The target was the protein component of ribonuclease P from an Acidobacteriota bacterium, and the binder was a nanobody of 125 residues.

Target sequence: MPSHRLPPLRRIRRRDEFQHVFDQGRRVHGRYFTLVAAPNGGPSDRLGIVASRKIGGAVTRNRAKRLIREMFRRYTDSSSHPRSSRADIVVIPRAGMTEVAFDELVKDFEGSLGRIVRSSIS

Starting design: DVQLVESGGGSVQAGGSLRLSCAASGKPLSDYTMGWFRQAPGKEREGVAAGNWGRGRTYYADSVKGRFTVSLDNAENTVYLQMNSLKPEDTALYYCAAHDVEGDFWFVLILYEYWGQGTQVTVSS

Residues are numbered sequentially along each chain, not by an antibody scheme. All structures and outcomes here were computed, and none was measured.

The starting design relied mostly on CDR3. Its Phe105, Val108, Ile110 and Leu111 gathered around the target's helical Phe22, with Phe105 also reaching Phe18, Ile110 reaching Arg27 and Ile92, and Leu111 reaching Val50. Nearby, the binder's Val101 lay against Val50 and Ser52, while Asp100 hydrogen-bonded to Ser52 and the backbone of Arg53. The binder's Glu113 formed a salt bridge with Lys54, and Asp31 in CDR1 made a backbone hydrogen bond to Arg53. This design was the first incumbent, the best so far, on which each variant was built.

With Tyr32Asp + Asp100Thr + Val108Met, the binder was predicted to bind less tightly. Tyr32 had only grazed the target's Arg53, but Asp100 had supplied two hydrogen bonds and Val108 had rested on Phe22. The variant had no reliable pose, so its contacts were unknown and no single edit could be blamed.

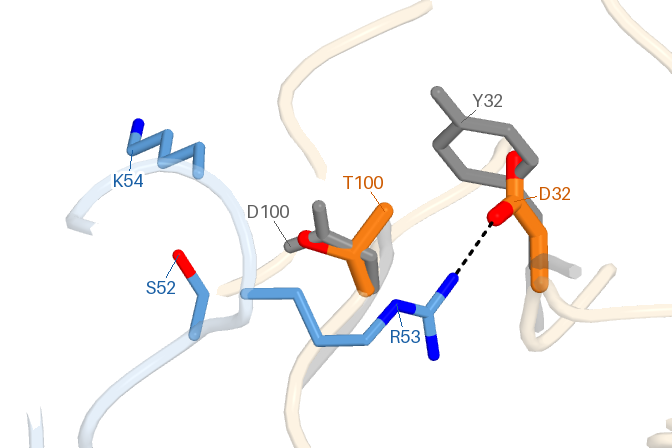
Asp100Thr and Tyr32Asp beside the target's Ser52, Arg53 and Lys54, with old side chains in gray, new ones in orange and target residues in blue. The close-ups each come from a single predicted structure, whose polar contacts are dashed; the text follows the consensus of the predictions, so the two can differ.

Asp31Thr + Phe107Tyr + Glu113Asp made the predicted binding worse, and left the placement uncertain. Asp31 had bonded to the target's Arg53 through backbone, and Phe107 had no lasting contact. Aspartate at 113 kept the charge but shortened the reach toward Lys54, one possible cost among three edits.

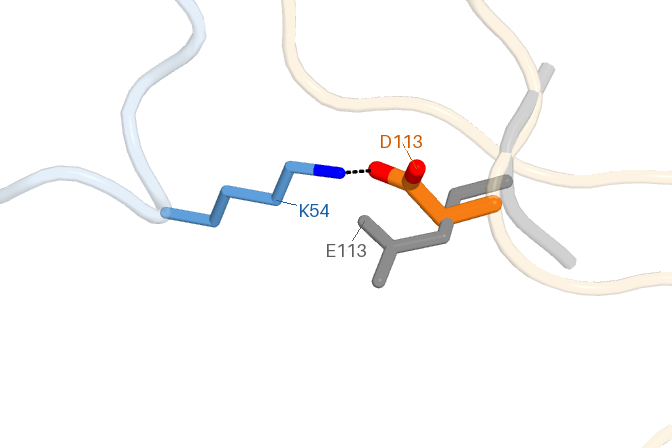
Glu113Asp beside the target's Lys54.

Against the target, Asp31Asn + Phe105Asn + Val108Leu made for a much worse binder in the model, with no dependable pose. Replacing Phe105 with a small amide removed the ring that had met the target's Phe18 and Phe22. That was a plausible cause, though the other edits also altered contact positions.

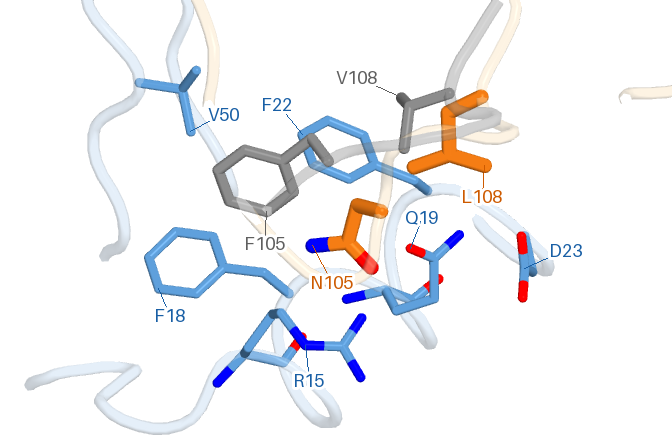
Phe105Asn and Val108Leu, overlaid on the earlier design's pose, near the target's Phe18, Gln19 and Phe22.

Following Val101Leu, the binder was expected to bind more weakly. Valine had fitted against the target's Val50 and Ser52. Leucine is also hydrophobic, yet it yielded no settled complex, suggesting that length and branching mattered here.

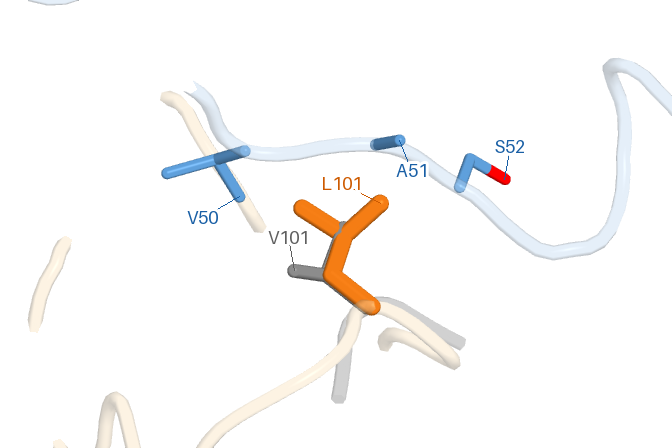
Val101Leu beside the target's Val50, Ala51 and Ser52.

The Leu111Tyr variant was predicted to show far weaker binding than the incumbent. The binder's leucine had touched the target's Phe22 and Val50. A rigid ring with a polar tip may have fitted that greasy spot poorly, although no trustworthy pose was available to show it.

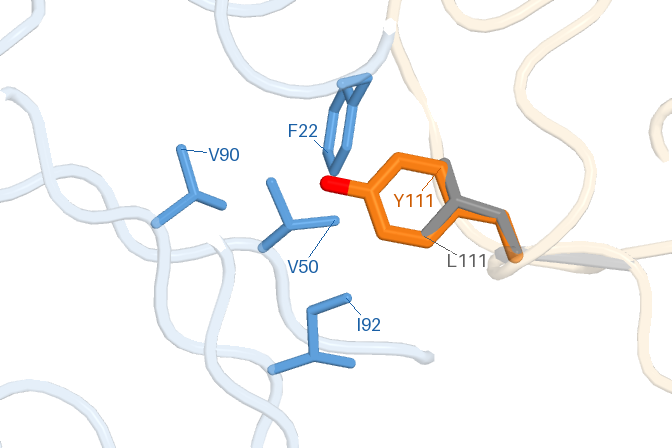
Leu111Tyr, overlaid on the earlier design's pose, among the target's Phe22, Val50, Val90 and Ile92.

With Tyr32Val + Val101Trp + Glu113Met, modelled binding fell sharply and the binder could not be placed with confidence. Tryptophan added great bulk where even leucine had fared poorly, and methionine could not form a salt bridge with the target's Lys54. Their effects could not be separated from each other or from the CDR1 edit.

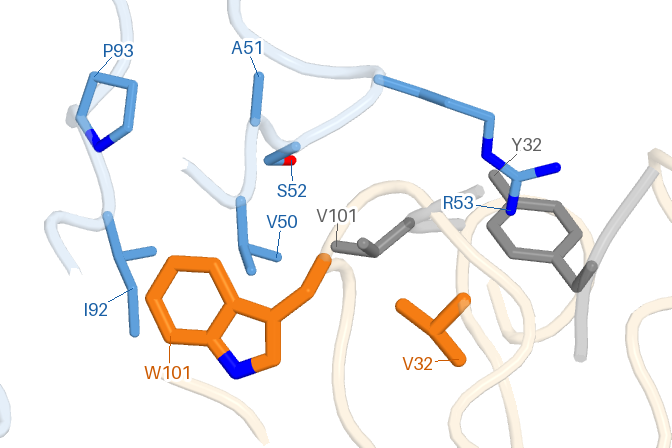
Val101Trp and Tyr32Val near the target's Val50, Ser52, Arg53 and Ile92.

Phe105Thr made the computed binding much worse, again without a clear pose. This lone edit tested position 105 directly: a short, partly polar side chain probably could not cover the target's Phe18 and Phe22 as the ring had.

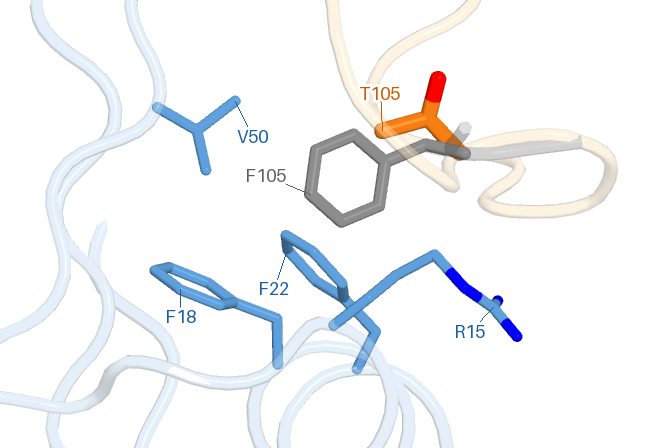
Phe105Thr, overlaid on the earlier design's pose, facing the target's Arg15, Phe18, Phe22 and Val50.

Asp100Tyr + Asp104Tyr + Val108Met made for a far poorer predicted binder, whose contacts could not be resolved. Asp104 had merely brushed the target's Arg15, whereas Asp100 had sat close against Ser52 and Arg53. Crowding by tyrosine there was possible, as was a cost from removing two negative charges beside a basic surface.

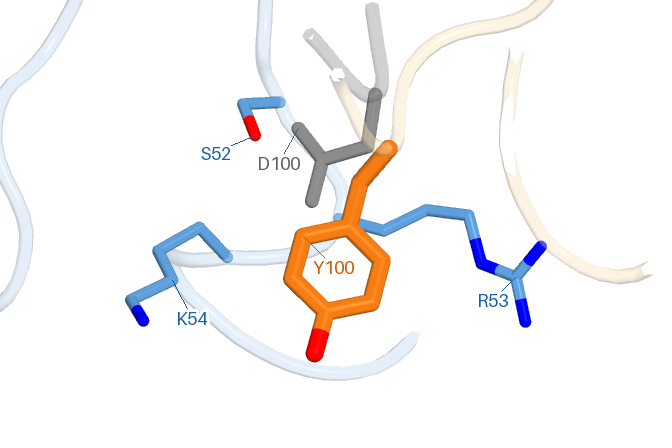
Asp100Tyr beside the target's Ser52, Arg53 and Lys54.

Following Phe105Gln, the binder was expected to bind far more weakly, and no convincing pose emerged. Glutamine is longer than asparagine or threonine, but it is polar and has no ring. Reach alone apparently did not satisfy the target's two phenylalanines.

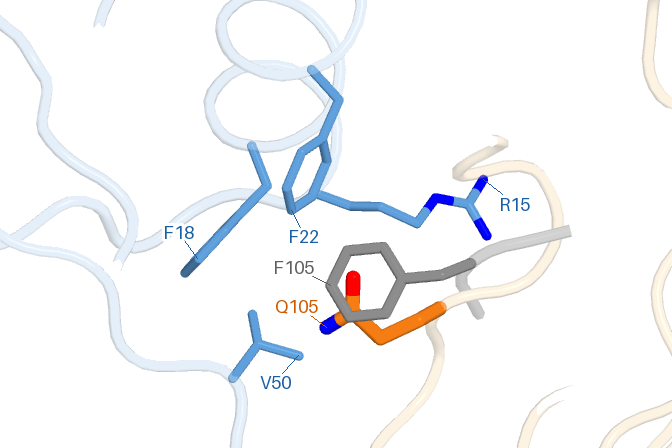
Phe105Gln facing the target's Arg15, Phe18, Phe22 and Val50.

The Val101Ala + Val108Tyr + Ile110Thr variant was predicted to bind more weakly than the incumbent. It trimmed the side chain on the target's Val50, enlarged one on Phe22, and put a hydroxyl where isoleucine had met Phe22, Arg27 and Ile92. With the new arrangement undetermined, any of these could have been responsible.

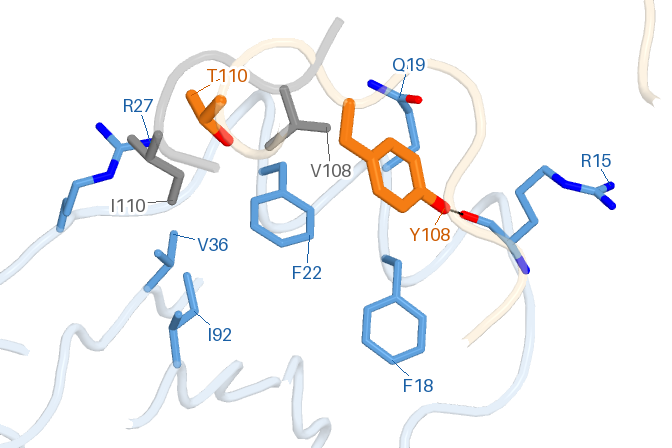
Val108Tyr and Ile110Thr near the target's Phe22, Arg27, Val36 and Ile92.

With Leu111Trp, predicted binding dropped steeply and no firm pose was found. Both large aromatics had now fared badly at this binder position, which suggested that the space by the target's Phe22 and Val50 suited a smaller, aliphatic side chain.

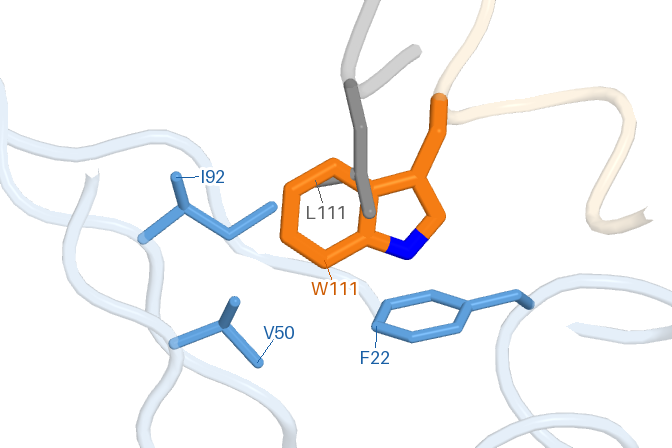
Leu111Trp among the target's Phe22, Val50 and Ile92.

Asp100Ser made the modelled binding far better, and this variant became the incumbent. Serine kept the packing on the target's Arg53 and the hydrogen bond to its backbone, but gave up the bond to Ser52. The binder's Glu113 took over that partner and lost its salt bridge to Lys54. A small, neutral hydroxyl may have fitted this backbone more easily than a carboxylate, which is costly to strip of water. Threonine, tried earlier, carries an extra methyl and had come with two other edits.

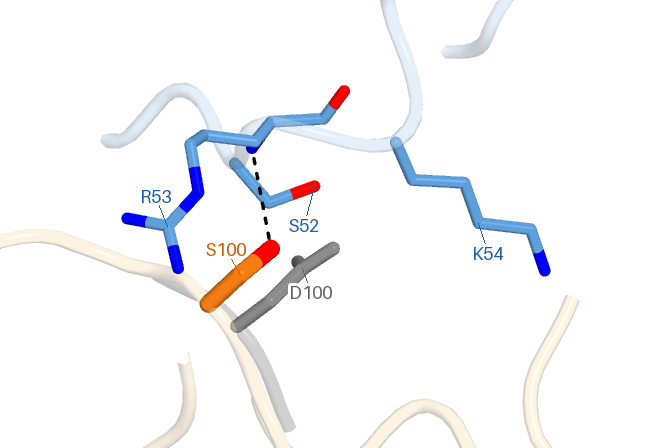
Asp100Ser beside the target's Ser52, Arg53 and Lys54.

Against the target, His99Asn + Phe105Tyr + Trp106His made for a better predicted binder, and all three edits were carried forward alongside Ser100. Tyr105 kept the contacts that phenylalanine had made in the incumbent, with the target's Arg15, Phe18 and Phe22, and added Val50. Trp106 had lacked a stable contact, whereas His106 hydrogen-bonded to Arg15, lay against Gln19 and made a backbone hydrogen bond to it. Position 99 made no consistent contact before or after.

The binder's unedited Glu102 also gained salt bridges to the target's Arg61 and Lys65 and a backbone-to-backbone hydrogen bond with Ala51. The loop may have seated better as a whole, but no edit could be credited alone.

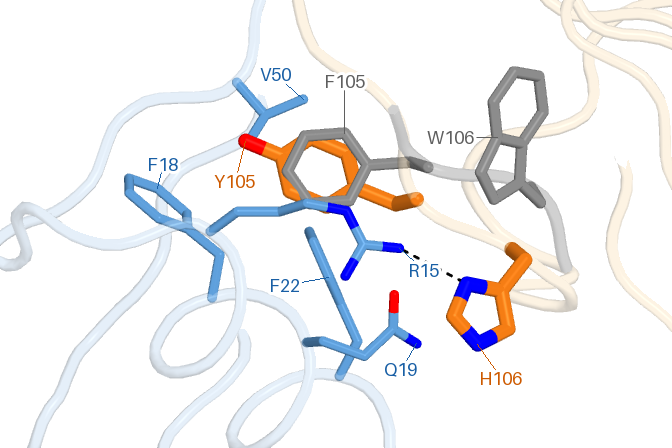
Phe105Tyr and Trp106His near the target's Arg15, Phe18, Gln19, Phe22 and Val50.

Following Arg57Ile, the binder was expected to bind more strongly, and the edit joined the incumbent. Neither side chain at this CDR2 position held a contact with the target, so contacts did not explain the gain. Removing a positive charge may have eased the approach to a protein rich in arginine.

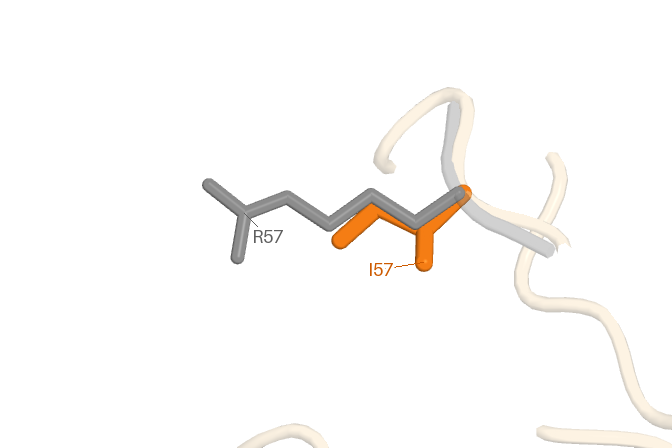
Arg57Ile on the binder, with no target residue close enough to be drawn.

The Ser100Tyr variant was predicted to show much weaker binding than the incumbent, so serine stayed. Tyrosine still lay against the target's Arg53 and kept a backbone-to-backbone hydrogen bond that serine had also made in the incumbent. However, serine's side-chain bond to that backbone was lost, and new packing of the binder's Glu102 on Arg61 did not compensate. The position seemed to need a hydroxyl close to the main chain.

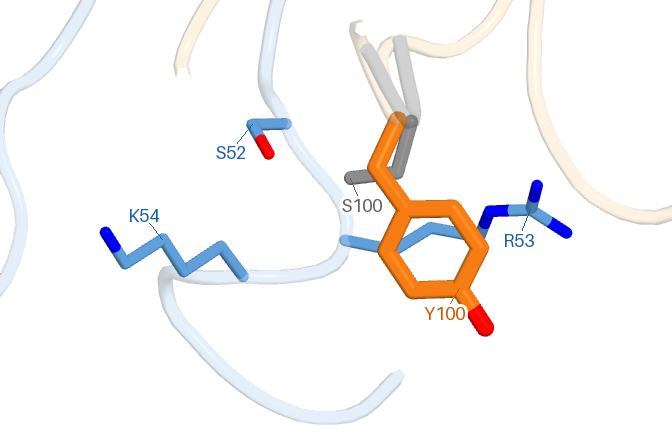
Ser100Tyr beside the target's Ser52, Arg53 and Lys54.

The best design overall carried Arg57Ile + His99Asn + Asp100Ser + Phe105Tyr + Trp106His. It was predicted to bind far better than the starting design, with a confidently modelled interface.

Final design: DVQLVESGGGSVQAGGSLRLSCAASGKPLSDYTMGWFRQAPGKEREGVAAGNWGRGITYYADSVKGRFTVSLDNAENTVYLQMNSLKPEDTALYYCAANSVEGDYHFVLILYEYWGQGTQVTVSS

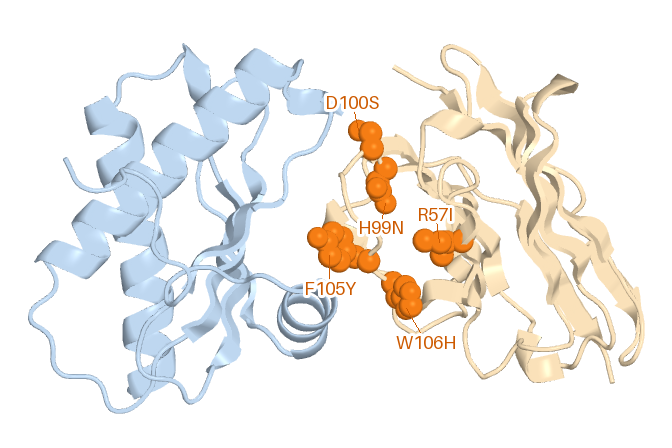
The final complex, with the target in pale blue, the binder in pale orange and the side chains that differ from the start as orange spheres.

For this target, the predictions favored a CDR3 that covered the hydrophobic patch of Phe18, Phe22, Val50 and Ile92. On the binder, that meant an aromatic ring at 105, valine at 101 and leucine at 111. Val108 and Ile110 completed the cover, though neither was tested alone.

Around that patch, the predictions favored a small hydrogen-bonding side chain at 100, namely serine, against the backbone of the target's Arg53. The best design also paired its Glu102 with Arg61, His106 with Arg15 and Gln19, and Glu113 with Ser52 and Lys54, while Asp31 and Asp104 made backbone bonds to Arg53 and Arg15. Away from the interface, isoleucine was preferred to arginine at 57. The changes to avoid, by these predictions, were polar side chains without a ring at 105, larger ones at 101, and bulky aromatics at 100 or 111.